# Antibody Fv replacements against a bacterial ferredoxin

Target, a bacterial ferredoxin: MAYVITDLCTLCGACVEVCSVECIAEGDEQYYINPEKCIDCGSCYEECSSEAIFSEQDLPADKHGFLYENTNFFLKLLFLRHE

Starting Fv, numbered sequentially along each chain: VH: QVQLQESGPGLVKPSETLSLTCSISGVSLSRQLFSWIRQSPGKGLEWIGYIFPSGETDYNPSLKSRLTISVDTSKNQFSLKITSVTAADTAVYYCASVGLQGDNLVVYWGQGTPVTVSS VL: EIVLTQSPATLSVSPGGRASLSCRASQSVEDLLSWYQQKPGQAPRLVIYGASNRETDISPRFSGSRSGTDFNLTISRMQSGDFAVYFCQQNFDYPLTFGQGTKLEIK

Computed backbone of the complex, before any changes:
């Protein structure tokens, strides 16, 4: 299980500073979590003032698409052309 | 352990629809990009398309008008359909998954399934 | 569409030797170039992605490099399992395309 950053993100960057495994990267519209590096510690969730970050278990139904978007960002970053 | 296995008819008549299924085990579908690739003596390896679990697809433009890739999460399967086939669609068809392992890419392929288009 | 031209078509190397395989892109693909290994009767296997990153469990004997639109795969201390056909693939622009392959065979 991992944490997920949603479109509620305001690009403040606080989550990057508290992530001990450095699994968070900045995209054009929001930050994203690499779920394969995430250790499920919750520090990013606690620091996010815009409340954009959820555990997979607590992810609201209307935000379920971001489960895929966080993974897709890293797949595109490593494998496909970055826009 | 991750395994992918293609299945479907090995012989398809011209003008009919080629239909294949890829069954997947050992990975979460929510964290993978899925792909179809084919290989023939005349064209070598040819990328057919991608599908993400979100339903987002990217198709090879040369096939796009005849092509559907879809996923069935309840069965851990994704599928390929190519309509109006000709002899040019004769190939070995592979399914593949692209995922992450830490900071690295990991790619798994099925064994491949030969499809012949013939009267 | 981006064309990938591999050379040579066939390369003969003695066991324990060193192989250098070339892939040239018809336009820039940045670092979005992968190398695949395919043995007879088997599916391709990813060896290198992002021009120089080894796939999980790939021996450090495999090395990828880029100079502009020219990409190389180098295999040192060739072992019996390294003799195969090698394909490059670009992931930069649609359609994603593969090179025609280089057959690496025992001398």
């Amino acid at each position: 299980m991992a944490y997920v950053i949603t479109d509620l993100c305001t690009l403040c960057g606080a989550c990057v500073e508290v992530c001990s495994v450095e699994c968070i990267a900045e995209g054009d519209e929001q930050y994203y979590i690499n779920p394969e590096k995430c250790i499920d510690c919750g520090s990013c969730y606690e620091e996010c003032s815009s409340e954009a970050i959820f555990s997979e278990q607590d992810l609201p139904a209307d935000k379920h698409g971001f489960l895929y978007e966080n993974t897709n960002f890293f797949l595109k970053l490593l494998f496909l052309r970055h826009e | 352990q991750v395994q992918l296995q293609e299945s479907g008819p090995g012989l398809v008549k011209p003008s009919e629809t080629l239909s294949l299924t890829c069954s997947i085990s050992g990975v979460s579908l929510s964290r993978q990009l899925f792909s179809w690739i084919r290989q023939s003596p005349g064209k070598g390896l040819e990328w057919i398309g991608y599908i993400f679990p979100s339903g987002e697809t990217d198709y090879n433009p040369s096939l796009k008008s005849r092509l559907t890739i879809s996923v069935d999460t309840s069965k851990n399967q994704f599928s390929l359909k190519i309509t109006s086939v000709t002899a040019a669609d004769t190939a070995v068809y592979y399914c593949a998954s692209v995922g992450l392992q830490g900071d690295n890419l990991v790619v798994y392929w099925g064994q491949g399934t030969p499809v012949t288009v013939s009267s | 569409e981006i064309v990938l031209t591999q050379s040579p078509a066939t390369l003969s190397v003695s066991p324990g030797g060193r192989a250098s395989l070339s892939c040239r892109a018809s336009q820039s693909v940045e670092d979005l170039l992968s190398w695949y290994q395919q043995k007879p009767g088997q599916a391709p296997r990813l060896v290198i992605y992002g021009a120089s990153n080894r796939e999980t469990d790939i021996s450090p004997r495999f090395s990828g490099s880029r100079s502009g639109t020219d990409f190389n795969l180098t295999i040192s201390r060739m072992q019996s399992g390294d003799f195969a056909v090698y394909f490059c693939q670009q992931n930069f622009d649609y359609p994603l395309t593969f090179g025609q392959g280089t057959k690496l065979e025992i001398k």

All structures here are models, and every statement about binding is a prediction computed from them rather than a measurement.

## Round 1: heavy-chain F52H and light-chain Y94V

Replacing heavy-chain Phe52 with histidine and light-chain Tyr94 with valine leaves predicted affinity about the same, so the starting design remains the current lead. In CDR-H2, Phe52 lies against target Asn72 and Lys76, whereas the more polar histidine packs against target Tyr68 and hydrogen-bonds to it. The salt bridge from heavy-chain Glu56 to target Lys76 disappears. In CDR-L3, Tyr94 only grazes target Leu80, and valine makes no lasting contact. The new hydrogen bond may offset the losses, but the two replacements cannot be judged separately.

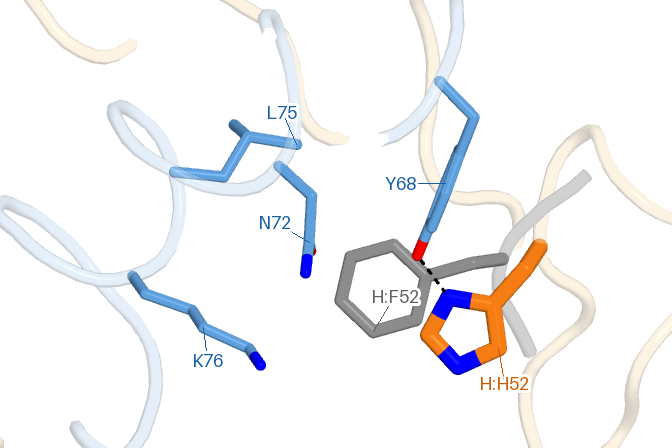
Heavy-chain F52H with target Tyr68, Asn72, Leu75 and Lys76, showing the old side chain in gray, the new one in orange and target residues in blue. Throughout, dashed lines are the polar contacts of just the one model drawn; the description keeps to bonds found in a majority of the models.

## Round 2: light-chain L32W

Light-chain L32W makes little difference to predicted binding and is not retained. Leu32, in CDR-L1, rests on target Arg81, while the much larger tryptophan spreads along the target from Leu77 through Arg81. An indole ring is a plausible partner for this mostly hydrophobic stretch, yet the wider contact brings no evident benefit.

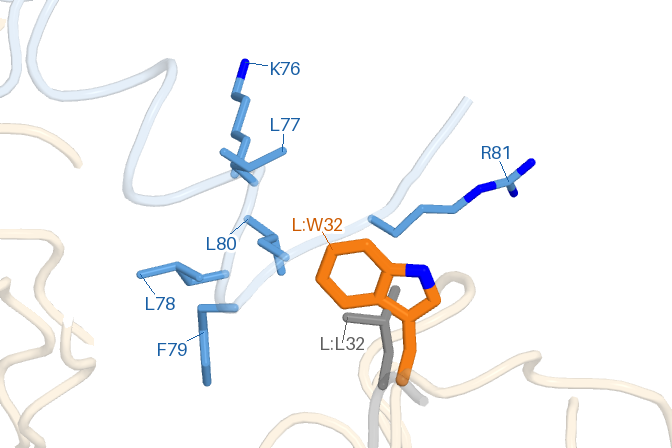
Light-chain L32W with target residues Lys76 through Arg81.

## Round 3: heavy-chain L100G

With heavy-chain L100G, the modelled interaction is essentially unchanged, and the current lead stands. Leu100, in CDR-H3, packs against target Glu36, Leu75 and Leu78, which glycine barely reaches. Removing a hydrophobic side chain from beside two leucines would ordinarily be costly, and the contacts do not explain why it is tolerated here.

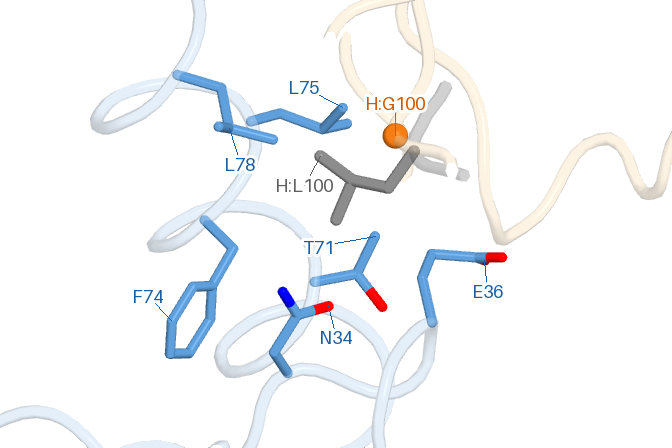
Heavy-chain L100G with target residues including Glu36, Leu75 and Leu78.

## Round 4: heavy-chain Q101K and V107A, light-chain L96F

Heavy-chain Q101K and V107A, together with light-chain L96F, are predicted to strengthen binding, and this variant becomes the current lead. In CDR-L3, Leu96 only brushes target Leu80, whereas phenylalanine packs against it. Light-chain Tyr49, an unchanged framework residue, also gains contact with target Leu78 and Phe79. In CDR-H3, Gln101 has no stable contact, and lysine just reaches the oppositely charged target Glu36. Position 107 engages the target as neither valine nor alanine. Fuller coverage of the target's hydrophobic patch is a reasonable explanation, although no single replacement can be credited.

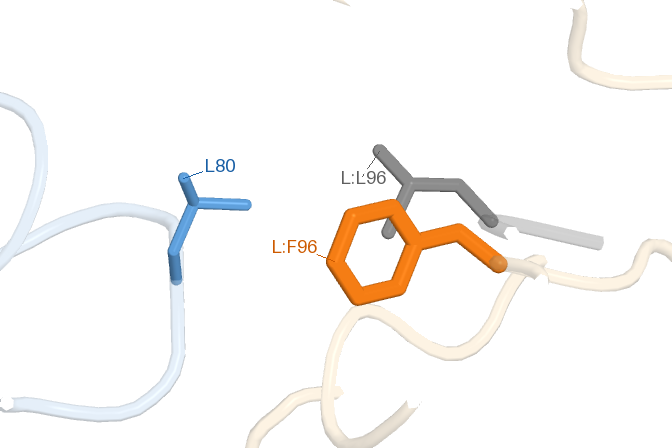
Light-chain L96F with target Leu80.

## Round 5: light-chain E55A

Predicted affinity holds level after light-chain E55A, which is set aside. Neither glutamate nor alanine at this CDR-L2 position contacts the target consistently. Light-chain Leu46 comes to rest against target Phe79, but this added hydrophobic contact has no apparent effect on the outcome.

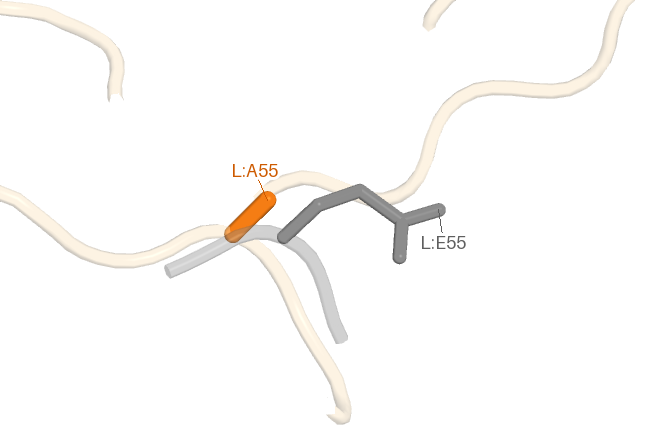
Light-chain E55A, with no target residue near enough to be drawn.

## Round 6: heavy-chain L29I and F34L

The pair of heavy-chain L29I and F34L yields a predicted gain and is carried into the current lead. Neither CDR-H1 position has a steady target contact before or after replacement, and both stay hydrophobic. Nearby, heavy-chain Arg31 loses its packing against target Pro35. These contacts do not account for the gain, which might instead reflect a change in how the loop is supported.

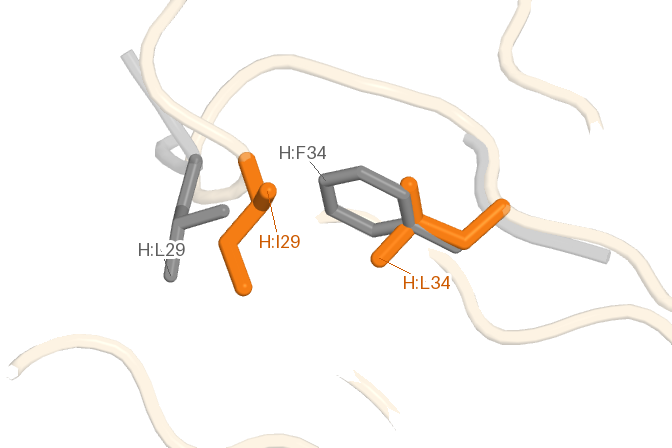
Heavy-chain L29I and F34L, with no target residue within drawing range.

## Round 7: light-chain Y94D

Predicted affinity increases with light-chain Y94D, and the current lead takes up the aspartate. At this stage Tyr94 has no persistent contact with the target, and Asp94 has none either. Elsewhere, heavy-chain Arg31 recovers its packing against target Pro35. Exchanging an aromatic ring for a small acidic group may alter local electrostatics or the shape of CDR-L3, but no direct interaction explains the result.

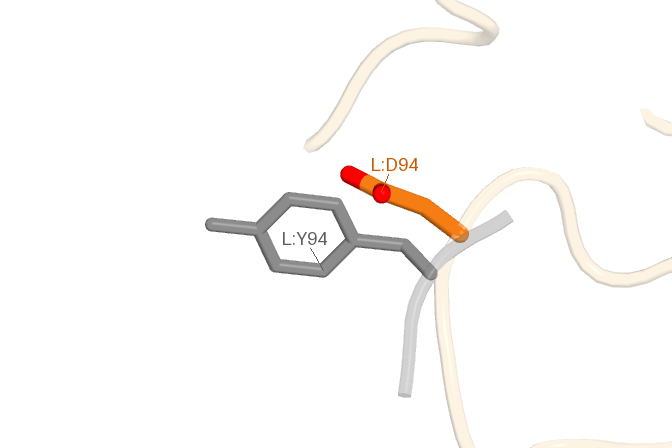
Light-chain Y94D, with no target residue close enough to appear.

## Round 8: heavy-chain P53A

The modelled interaction gets stronger with heavy-chain P53A, giving a new current lead. Proline and alanine at this CDR-H2 position both pack against Tyr68 on a target helix. Alanine keeps a small nonpolar surface against the ring while removing proline's backbone constraint. The loop may therefore settle more comfortably, although the contact partner is the same.

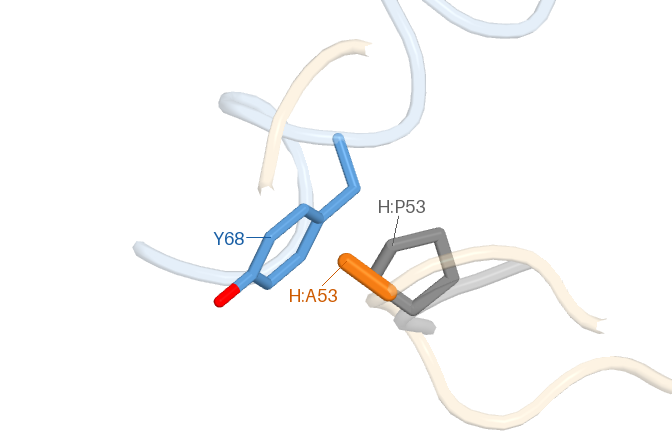
Heavy-chain P53A with target Tyr68.

## Round 9: heavy-chain R31I and L105I

Combining heavy-chain R31I and L105I causes a large predicted loss, and neither replacement is kept. In CDR-H1, Arg31 forms salt bridges with target Glu36 and Glu56 and packs against target Pro35 and Thr71. Isoleucine retains only the Thr71 contact. In CDR-H3, Ile105 meets target Leu78 and Phe79 just as leucine does. Among other heavy-chain residues, Ser30 replaces Ser54 against target Tyr68, and Leu100 gains contact with target Thr71. Losing the positive charge beside the glutamates is the likeliest cause, though the branched shape of Ile105 could contribute.

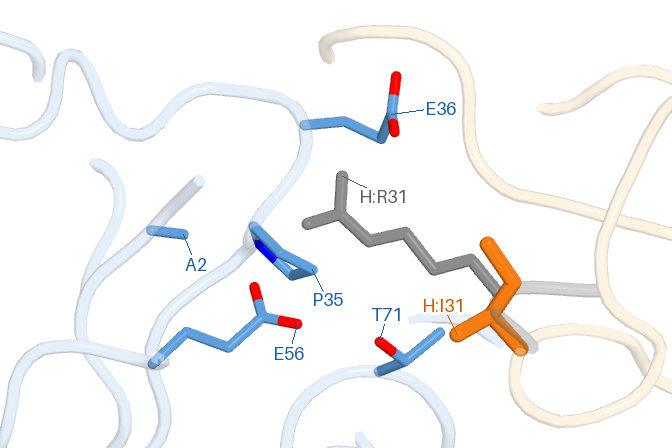
Heavy-chain R31I with target Ala2, Pro35, Glu36, Glu56 and Thr71.

## Round 10: heavy-chain Y50F

Heavy-chain Y50F is neutral for predicted binding, so the current lead keeps its tyrosine. Either ring at this CDR-H2 position packs against target Leu80. This suggests that the hydroxyl group adds little to what is essentially a nonpolar contact.

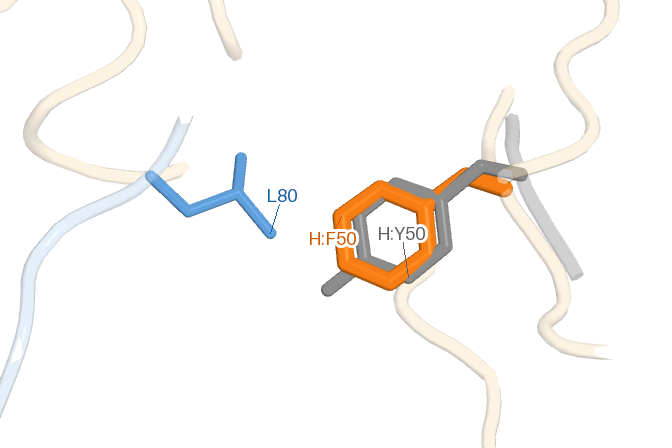
Heavy-chain Y50F with target Leu80.

## Round 11: heavy-chain L33F, Y50L and V98Y

Heavy-chain L33F, Y50L and V98Y together are predicted to weaken binding and are not adopted. Phe33, in CDR-H1, keeps leucine's contacts with target Phe79 and Leu80 and extends to Leu75. Leu50 still meets target Leu80, and Tyr98 in CDR-H3, like valine, meets target Phe79. Light-chain Asn91 gains a main-chain hydrogen bond with the backbone of target Arg81, but heavy-chain Phe52 loses contact with target Leu75 and Leu80. The new rings may crowd a site that is already filled, or Leu50 may fit less well than an aromatic residue. This round cannot distinguish these possibilities.

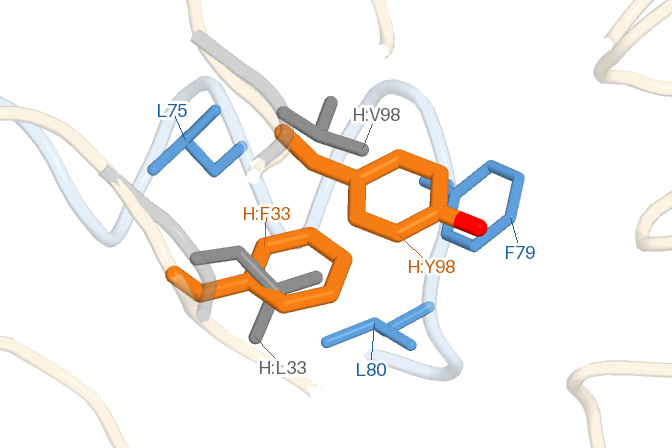
Heavy-chain L33F and V98Y with target Leu75, Phe79 and Leu80.

## Round 12: heavy-chain R31Q

Predicted affinity decreases with heavy-chain R31Q, and Arg31 stays in the current lead. Glutamine is polar but shorter and uncharged. It loses the salt bridges to target Glu36 and Glu56 and the packing against Pro35, making only glancing contact with target Glu36, Thr71 and Leu75. This isolated replacement, consistent with round 9, suggests that the acidic site needs arginine's charge and reach, and that polarity alone is insufficient.

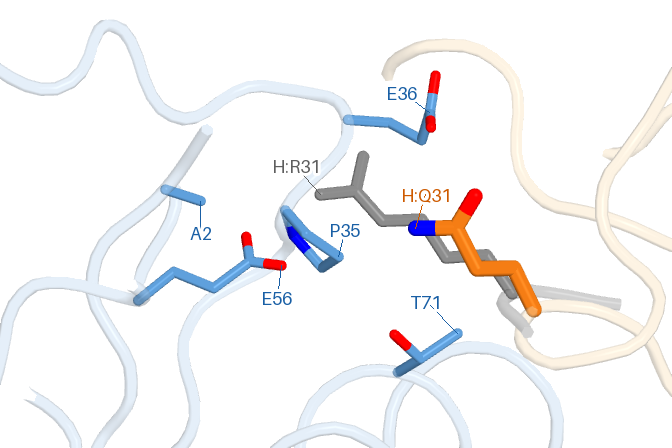
Heavy-chain R31Q with target Ala2, Pro35, Glu36, Glu56 and Thr71.

## Round 13: heavy-chain L100G and L105T

Heavy-chain L100G with L105T is predicted to weaken binding sharply, and the pair is dropped. In the current lead, Leu100 lies against target Glu36, Phe74 and Leu75, while Leu105 covers target Leu78 and Phe79. The variant cannot be placed reliably on the target, so its contacts are unknown. Glycine and the small, polar threonine plausibly leave CDR-H3 with too little nonpolar surface for the helix. Because L100G alone is tolerated in round 3, on an earlier design, the loss could stem from Thr105, the combination or the changed background.

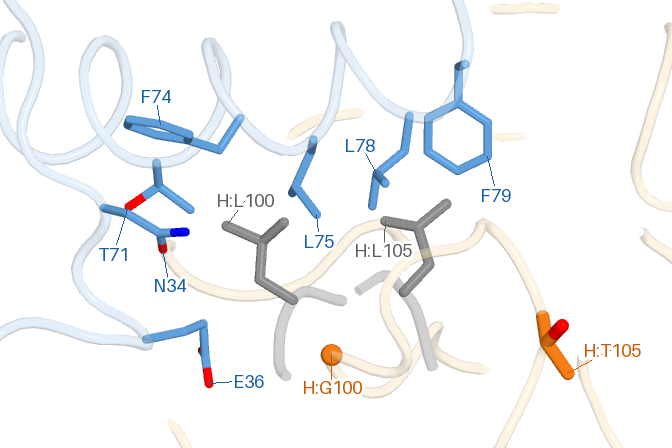
Heavy-chain L100G and L105T with target residues including Glu36, Phe74, Leu75, Leu78 and Phe79.

## Round 14: heavy-chain G102A and light-chain Y49F

No appreciable change in predicted affinity follows heavy-chain G102A and light-chain Y49F, and the current lead is unaltered. Ala102, in CDR-H3, preserves glycine's backbone hydrogen bond to target Asn34, an interaction that requires no particular side-chain group. Phe49 packs against target Leu78 and Phe79 as tyrosine does. Both replacements appear to conserve the part of the residue that the target uses.

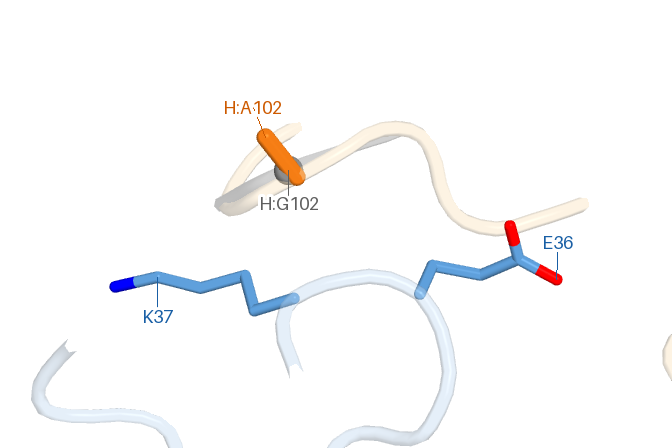
Heavy-chain G102A with target Glu36 and Lys37.

## Round 15: light-chain S34G

Light-chain S34G leaves the modelled interaction much as it was and is not carried forward. Ser34, in CDR-L1, only skims target Phe79, and glycine has no steady contact. The lost touch is probably too marginal to matter.

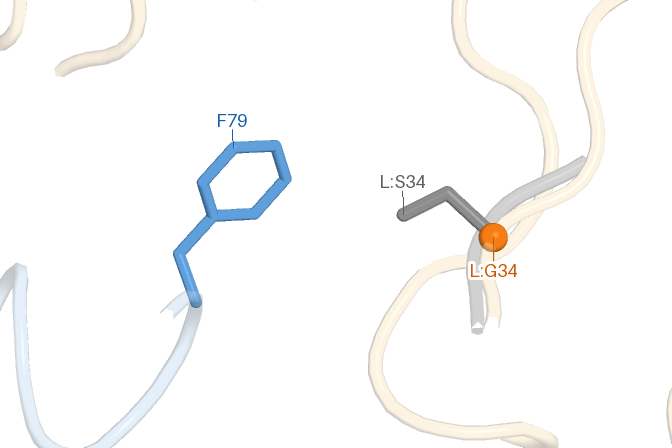
Light-chain S34G with target Phe79.

## Final design and target preferences

The best design overall is the lead from round 8, which carries heavy-chain L29I, F34L, P53A, Q101K and V107A and light-chain Y94D and L96F. Its predicted binding is far stronger than that of the starting Fv, and its interface is modelled with confidence.

Final Fv: VH: QVQLQESGPGLVKPSETLSLTCSISGVSISRQLLSWIRQSPGKGLEWIGYIFASGETDYNPSLKSRLTISVDTSKNQFSLKITSVTAADTAVYYCASVGLKGDNLVAYWGQGTPVTVSS VL: EIVLTQSPATLSVSPGGRASLSCRASQSVEDLLSWYQQKPGQAPRLVIYGASNRETDISPRFSGSRSGTDFNLTISRMQSGDFAVYFCQQNFDDPFTFGQGTKLEIK

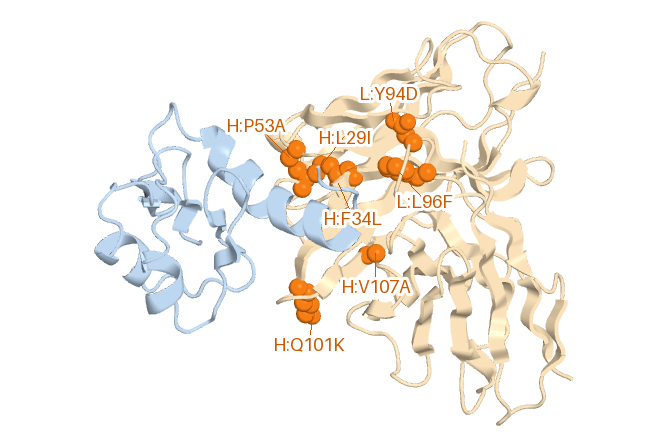
The whole final complex, with the target in pale blue, the binder in pale orange and side chains that differ from the start as orange spheres.

The predictions favor nonpolar coverage of target Phe74, Leu75, Leu78, Phe79 and Leu80. Heavy-chain Leu33, Val98, Leu100 and Leu105 supply aliphatic surface, while heavy-chain Tyr50 and Phe52 and light-chain Tyr49 and Phe96 supply rings, with neither tyrosine hydroxyl appearing necessary. Against target Tyr68, heavy-chain position 53 does better with alanine than proline.

Around this patch, the models favor complementary charges. The best supported is heavy-chain Arg31, which bridges target Glu36 and Glu56. Heavy-chain Asp103 pairs with target Lys37, heavy-chain Glu56 with target Lys76, and light-chain Asp93 with target Arg81, although none of these binder residues is tested by replacement. The backbone of heavy-chain Gly102 adds a hydrogen bond to target Asn34.

The predictions argue against neutralizing heavy-chain position 31, stripping both CDR-H3 leucines at once, or combining larger rings at heavy-chain positions 33 and 98 with leucine at 50. Extra contact alone does not reliably raise predicted affinity, whereas positions without steady target contact, such as light-chain 94, can still be worth varying.